The target is a bacterial arylsulfatase, and the binder is an antibody Fv with a heavy chain (HC) and a light chain (LC).

Target sequence: MAVLKIISETGMFHSACCCTYSEPSTESWYGFLPAVHRRPVSKGKVDFADRSDKINHYITFEVNEGRLKKAVKATVAEYAEKDYILMVSDCVSFSADLARRCRLKVPRVNMTPYGFIEVLSWWNDYIKYE

Starting design: VH: EVQLVESGGGLIQPGGSLRLSCAASGLTISSRVMSWVRQAPGKGLEWVSVINVGGNTRYADSVKGRFTISRDNSKNTLYLQMNSLRAEDTAVYYCARLTSYGLSWGQGTLVTVSS VL: DIQMTQSPSSLSASVGDRVTITCQASQDSGFGLNWYQQKPGKAPKLLIYDDDTLQTGVPSRFSGSGSGTDFTFTISSLQPEDIATYYCQQEGRYYLTFGQGTRLEIK

The predicted pose of the binder on its target:
Amino acid sequence: MAVLKIISETGMFHSACCCTYSEPSTESWYGFLPAVHRRPVSKGKVDFADRSDKINHYITFEVNEGRLKKAVKATVAEYAEKDYILMVSDCVSFSADLARRCRLKVPRVNMTPYGFIEVLSWWNDYIKYE
Amino acid sequence: EVQLVESGGGLIQPGGSLRLSCAASGLTISSRVMSWVRQAPGKGLEWVSVINVGGNTRYADSVKGRFTISRDNSKNTLYLQMNSLRAEDTAVYYCARLTSYGLSWGQGTLVTVSS
Amino acid sequence: DIQMTQSPSSLSASVGDRVTITCQASQDSGFGLNWYQQKPGKAPKLLIYDDDTLQTGVPSRFSGSGSGTDFTFTISSLQPEDIATYYCQQEGRYYLTFGQGTRLEIK
Repeated sequence: MAVLKIISETGMFHSACCCTYSEPSTESWYGFLPAVHRRPVSKGKVDFADRSDKINHYITFEVNEGRLKKAVKATVAEYAEKDYILMVSDCVSFSADLARRCRLKVPRVNMTPYGFIEVLSWWNDYIKYE
Repeated sequence: EVQLVESGGGLIQPGGSLRLSCAASGLTISSRVMSWVRQAPGKGLEWVSVINVGGNTRYADSVKGRFTISRDNSKNTLYLQMNSLRAEDTAVYYCARLTSYGLSWGQGTLVTVSS
Repeated sequence: DIQMTQSPSSLSASVGDRVTITCQASQDSGFGLNWYQQKPGKAPKLLIYDDDTLQTGVPSRFSGSGSGTDFTFTISSLQPEDIATYYCQQEGRYYLTFGQGTRLEIK
């Protein structure tokens, strides 16, 4: 089995995901950012930077490893073609689409990163929520 | 596989109290979103209460202040404490697990509140 | 809280008929809608989740469609064993809500 971690970042309204696999033991980060730094509308880009030192708030889920790999591949492919549009197609929508592909219960309305994680904690079987 | 078995239903007078239990097998209640849903005879389904993995609870307005959802993780059992019972609380009470695929239900236990 | 209204409240149809039941939410909750079948004396059974996804083991004559606030449940060719009451269900932010139910009978 694998672990999906979804985070809200310190000091910014940003969400990212960390996928931890067991075979082989690996950890990978995924997020969606505007290509032009801090622009609310721009070309989007999928980001792979390690965000572990920026975690303000997070939730973790146990997910089937094959499902998580497929979900990541599909979400990255979809968002490689998207514009970044705050509250429409943004960092939270990326995390939400990834979670939905992992069969988590995810609302289709956009939220802040913190609010998004709170709603996930209400309706899903999570491992840890802080 | 996964089974949810409710118990503790019965006949009680208005103003009385009753505690329902839901014993689970094939799943760990403390790591699941759990709910009570009721159905009055001949009527539709009515949500009663939910407890999330973190232990946070919510209640339908019709039972708020009178009913308490809880769990005992050592017994893998969900509870519904029902106080100040009224005739309109007469129903089959279902224990249910909430998944991303909707609710998975137990068989129900009948509570009859009769004056 | 979001209110769920099913239509019709009851209906009679013949074996082989196409049956349509609707569910309307007072506002978009953001969550997917589920459909349950309940036969007399039994617990409800999930048929369809997340608007249109068929639960494993459910016959293909059942389907769901719609999004947002307007949802439709269809039985493409009614069978005798489909006598039941059907419910839609959805999450709100901190609560669950059900439609009032549709009782289906066979003529």

The site comprises a loop running from R103 to M111, a helix bearing E118, V119, W122 and W123, and the loop after it, with N124, D125 and Y126. Binder residues are labelled HC or LC, and all others belong to the target. Numbering is sequential along each chain and follows no antibody scheme.

Structures and the effects of sequence changes are all computed predictions, not measurements. Each mutant is built on the current lead, initially the starting design, and compared with it.

The first mutant combines HC V53I with LC Y94G. The valine, in CDR-H2, rests against Y126, and the tyrosine, in CDR-L3, against W122. The pair is predicted to destabilize the complex greatly and is dropped. No reliable binding arrangement emerges, so there are no new contacts to explain the result.

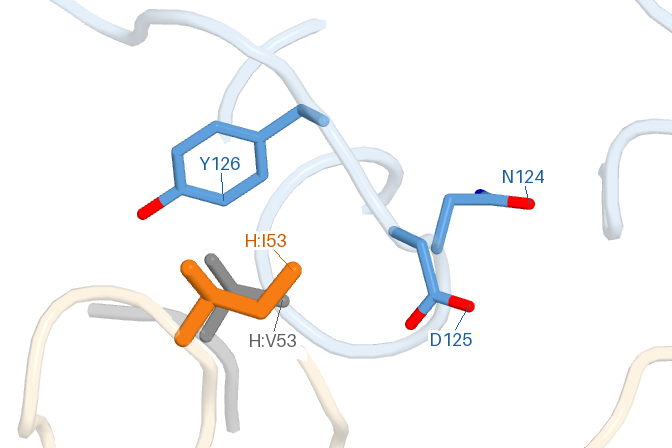
HC V53I near N124, D125 and Y126, with the old side chain gray, the new one orange and target residues blue. Here and below, any dashes link polar atoms that lie close in one sampled model; only those that persist from model to model count as bonds in the text.

HC T57G comes with LC G30M. The threonine only grazes W122, while the CDR-L1 glycine makes a backbone-to-backbone hydrogen bond with R108. These changes are expected to help, and the mutant becomes the current lead. LC M30 keeps the hydrogen bond and adds packing against P107 and V109, and neighbouring LC F31 reaches V119. HC G57 stays marginal, so methionine covering a nonpolar patch is the likelier explanation.

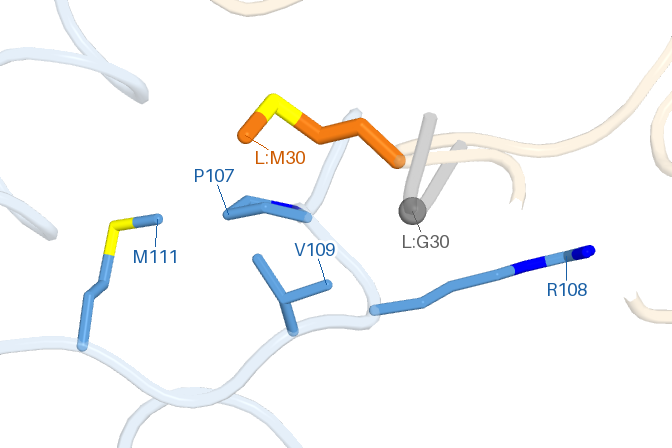
LC G30M beside P107, R108, V109 and M111.

HC G54L and LC G92V replace glycines whose backbones hydrogen-bond to Y126 and W123, respectively. Together they are expected to hurt badly, and neither is kept. The leucine touches Y126 and Y129, but both hydrogen bonds vanish and the valine finds no stable partner. Larger side chains may keep these loops from approaching the target closely.

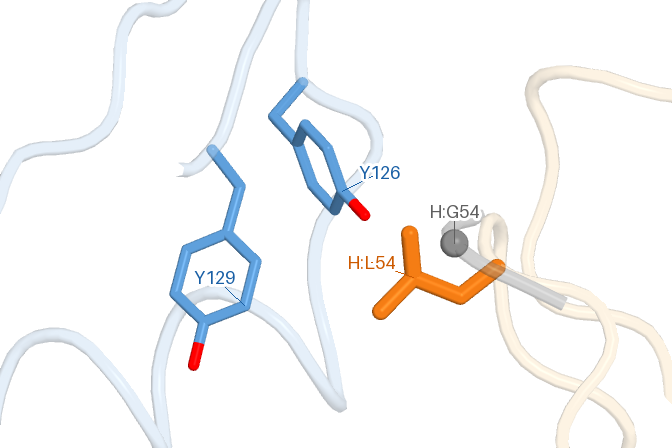
HC G54L with Y126 and Y129.

HC R58N shortens a side chain lying against W122, and LC M30G removes the methionine that covers P107 and V109. The complex is predicted to be destabilized, so the current lead stands. Asparagine still contacts W122, whereas glycine retains only the backbone bond to R108. This supports a role for the methionine's packing, though the HC change may contribute.

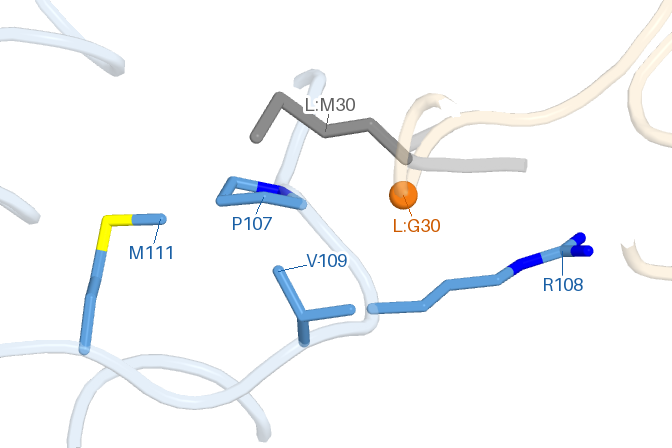
LC M30G near P107, R108, V109 and M111.

Valine enters CDR-H2 through HC G54V and HC G57V. The former glycine hydrogen-bonds to Y126, and the latter hardly meets W122. A large destabilization is predicted, and the mutant is set aside. HC V54 touches Y126 without the hydrogen bond, and HC V33 loses its hold on N124 and D125. Position 57 remains peripheral, which points to crowding at position 54.

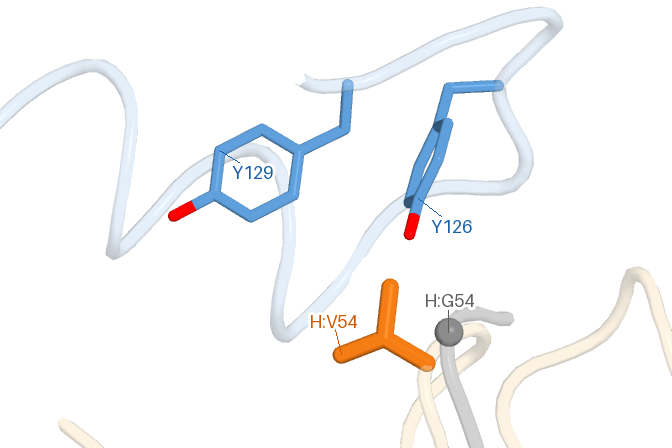
HC G54V alongside Y126 and Y129.

HC R97F replaces a CDR-H3 arginine salt-bridged to D125, while LC M30D replaces the methionine on P107 and V109. This combination is expected to hurt and is not retained. Phenylalanine makes no lasting contact, and aspartate keeps just the backbone bond to R108. A short, charged side chain probably suits the nonpolar patch poorly, but its effect cannot be separated from that of the lost salt bridge.

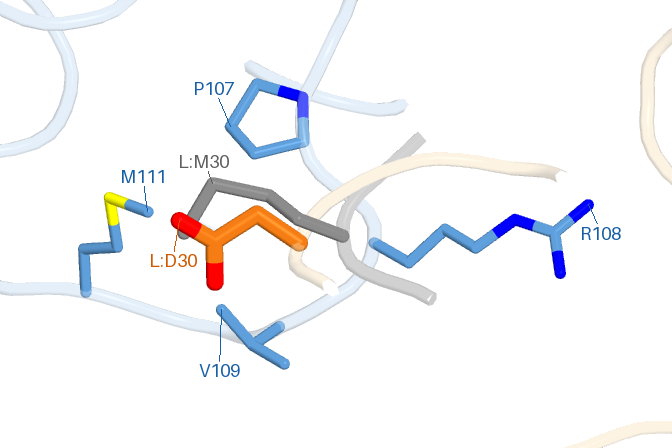
LC M30D among P107, R108, V109 and M111.

HC R58S alters the arginine against W122, and LC D51I alters a CDR-L2 aspartate salt-bridged to R108. Predicted stability is essentially unchanged, and the current lead stays. Serine still meets W122, isoleucine lies against R108, and HC S100 gains contact with L104. New packing may offset the lost charge pair, especially with LC D50 still available to R108.

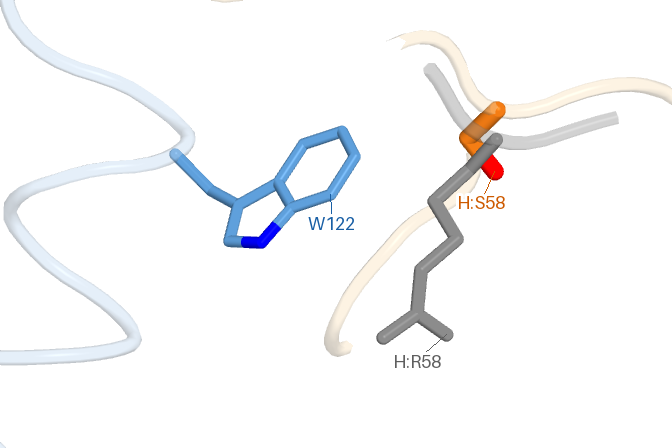
HC R58S next to W122.

Within CDR-H3, HC R97H is paired with HC L98F. The arginine binds D125 through its charge, and the leucine leans on W123. The mutant is expected neither to help nor to hurt, and is not adopted. Histidine has no consistent partner, while phenylalanine takes over the W123 contact. Either this salt bridge is dispensable or the larger ring compensates for it.

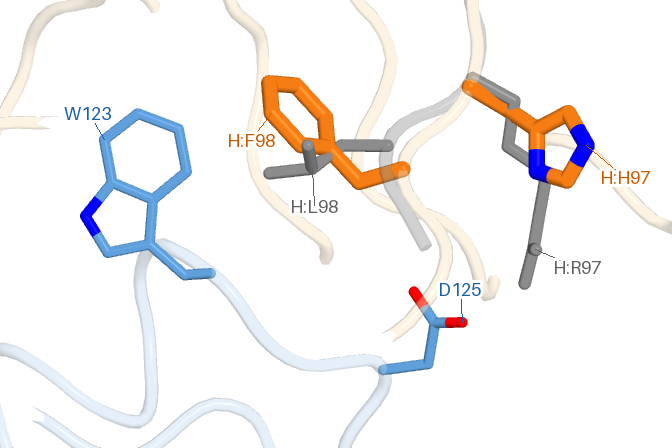
HC L98F and HC R97H with W123 and D125.

HC V53M changes the valine touching D125 and Y126, and LC F31L changes a ring nestled among K105, V106, P107, V119 and W123. They are predicted to destabilize the complex severely and are discarded. Methionine loses D125, leucine loses V119 despite gaining a backbone bond to R108, and HC V33 slips off W123 and N124. Leucine may be too small to span loop and helix, although the HC change could also be responsible.

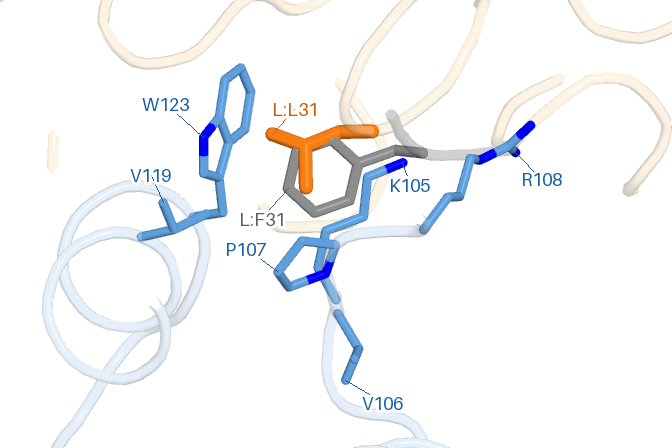
LC F31L amid K105, V106, P107, R108, V119 and W123.

HC R58Y and LC Y95F act on the arginine at W122 and a tyrosine that just brushes W123. The changes are expected to hurt, leaving the current lead in place. HC Y58 fails to stay on W122, while LC F95 remains marginal. Although LC R93 gains a salt bridge to E118, the lost tryptophan contact, which asparagine and serine both preserved, may matter more.

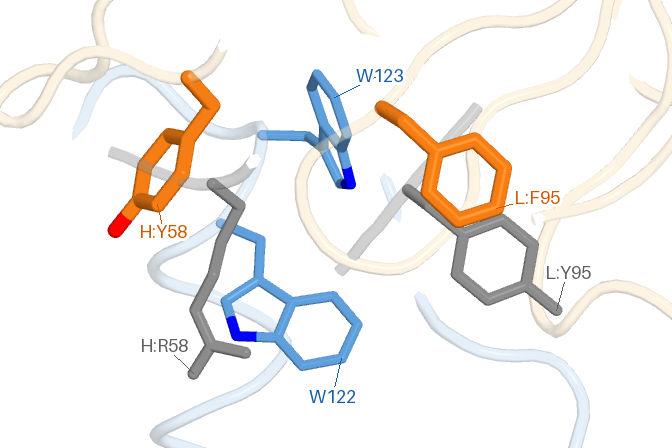
HC R58Y and LC Y95F near W122 and W123.

In CDR-L1, LC M30F replaces the methionine on P107 and V109, and LC G32M replaces a glycine at the fringe of R108. Strong destabilization is predicted, so neither carries forward. Phenylalanine reaches V109 but not P107, and the new methionine scarcely engages the target. R108 trades its salt bridge with LC D50 for one with LC D28, suggesting that the added bulk shifts the fit of the loop.

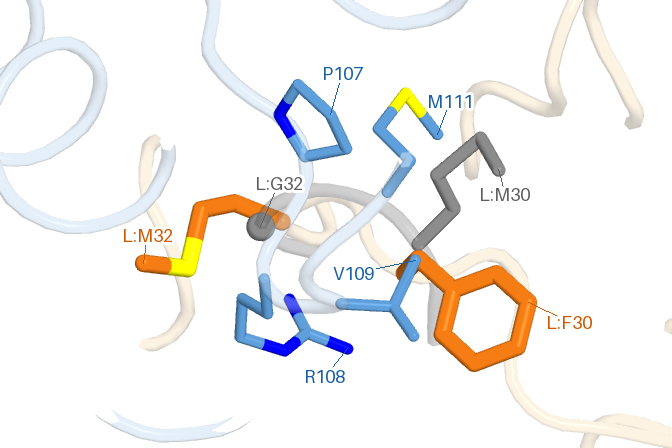
LC M30F and LC G32M by P107, R108, V109 and M111.

HC G57T restores threonine at the edge of W122. It accompanies LC Y94R, where the tyrosine lies on W122 and hydrogen-bonds to E118. This mutant is predicted to stabilize the complex and takes over as the current lead. LC R94 keeps the W122 packing and forms a salt bridge with E118, as does LC R93. With the threonine still peripheral, positive charge facing the glutamate is the probable benefit.

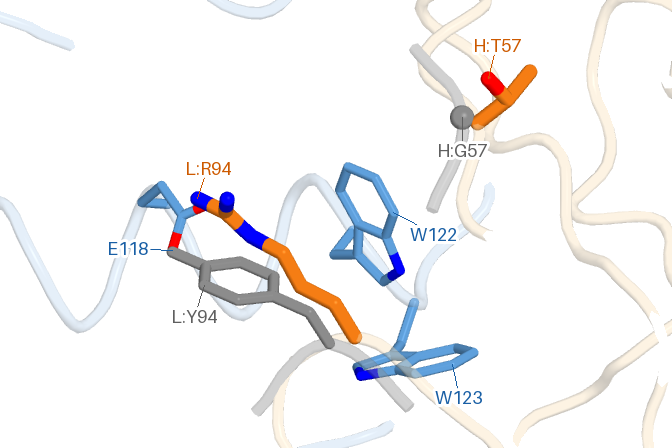
LC Y94R and HC G57T with E118, W122 and W123.

HC N56Y enlarges a residue against W122, and LC F31M replaces the ring linking the K105–P107 stretch to V119 and W123. The pair is expected to hurt and is left behind. Tyrosine maintains the W122 contact. Methionine holds K105 and P107 and gains a backbone bond to R108, but loses V106, V119 and W123. Like leucine, it seems to fill this space less well than phenylalanine.

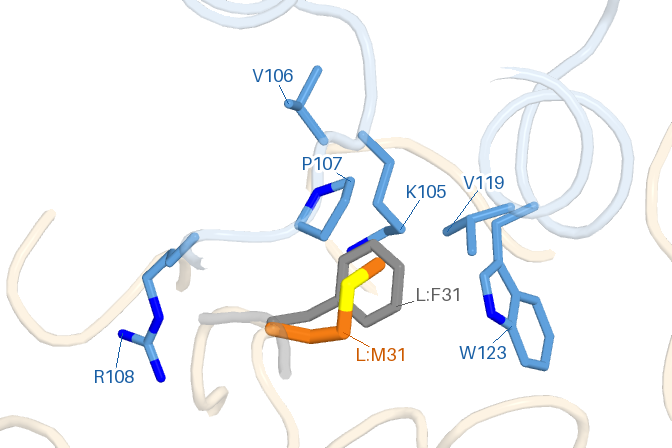
LC F31M among K105, V106, P107, R108, V119 and W123.

HC G54A adds a methyl group to the glycine bonded to Y126, while LC L96F enlarges a leucine against W123. The prediction is a destabilized complex, and the current lead is retained. Both contacts survive, but LC G92 loses its hydrogen bond to W123 and LC F31 loses V119. The new ring may crowd the tryptophan's surroundings, though a cost from alanine cannot be excluded.

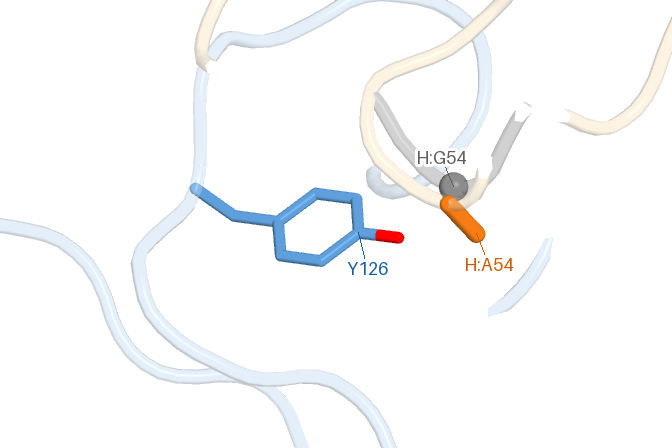
HC G54A beside Y126.

HC R32K changes a CDR-H1 arginine salt-bridged to D125, and HC L98N changes the leucine on W123. Together they are expected to help, and both enter the current lead. Each new residue makes only glancing contact, so the direct interactions do not explain the gain. HC V50 now presses against W122 and W123, and HC V33 regains N124, hinting that the heavy chain settles more snugly.

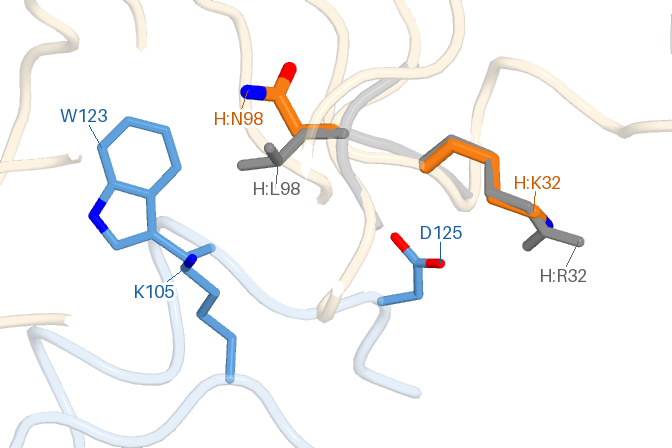
HC L98N and HC R32K near K105, W123 and D125.

LC Y95S and LC L96I modify a tyrosine that skims W123 and a leucine set against it. No appreciable change in stability is predicted, and they are not kept. Serine stays marginal and isoleucine preserves the contact, though HC V50 loses W123. Position 95 appears tolerant, and an aliphatic residue of similar size seems adequate at 96.

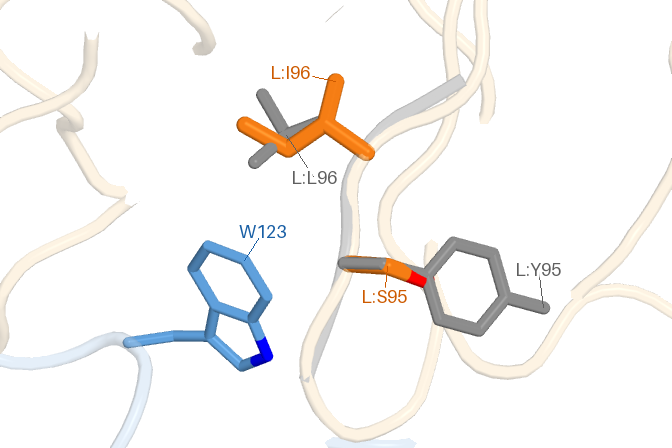
LC L96I and LC Y95S around W123.

HC V33A trims a valine that contacts W123 and N124 and hydrogen-bonds to D125 through its backbone. LC G32S alters the glycine bordering R108. The mutant is expected to hurt greatly and is rejected. Alanine retains only W123, HC N52 loses its hydrogen bond to S121, and serine remains marginal. Valine may help seat the heavy chain, but both replacements of LC G32 accompany large losses, so the cause is uncertain.

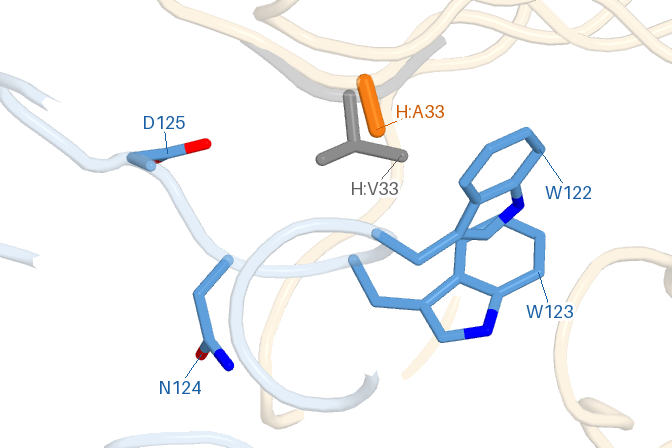
HC V33A with W122, W123, N124 and D125.

The best design overall carries HC R32K, HC L98N, LC G30M and LC Y94R. It is predicted to stabilize the complex greatly relative to the start, with a confidently modelled interface.

Final design: VH: EVQLVESGGGLIQPGGSLRLSCAASGLTISSKVMSWVRQAPGKGLEWVSVINVGGNTRYADSVKGRFTISRDNSKNTLYLQMNSLRAEDTAVYYCARNTSYGLSWGQGTLVTVSS VL: DIQMTQSPSSLSASVGDRVTITCQASQDSMFGLNWYQQKPGKAPKLLIYDDDTLQTGVPSRFSGSGSGTDFTFTISSLQPEDIATYYCQQEGRRYLTFGQGTRLEIK

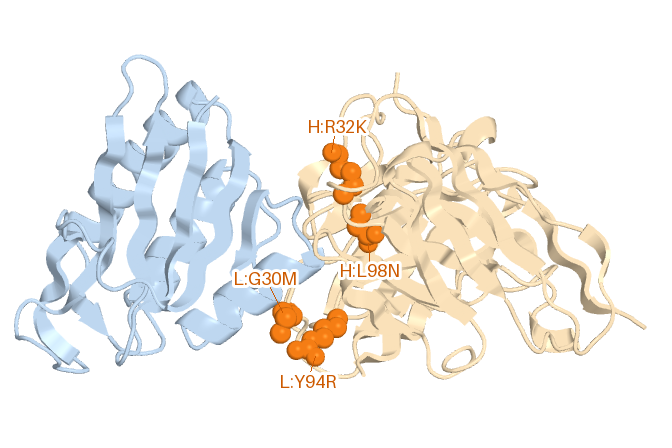
The whole final complex, with the target pale blue, the binder pale orange and side chains that differ from the start as orange spheres.

The predictions favor a binder that surrounds W122 and W123 while gripping the neighbouring loops. They favor phenylalanine at LC 31 to bridge loop and helix, methionine at LC 30 over P107 and V109, and arginines at LC 93 and 94 facing E118. Modest aliphatic side chains suit HC 33, 50 and 53 and LC 96. LC E91 supplies negative charge for K105, as LC D50 and D51 do for R108, though salt bridges from LC 51, HC 32 and HC 97 can be lost without a net predicted cost when paired with another change.

The predictions argue against enlarging the glycines at HC 54, LC 32 and LC 92, shrinking HC V33, stripping the side chain from LC 94, or placing rings at HC 58, LC 30 and LC 96. Because every mutant carries paired changes, these position-by-position preferences remain inferences.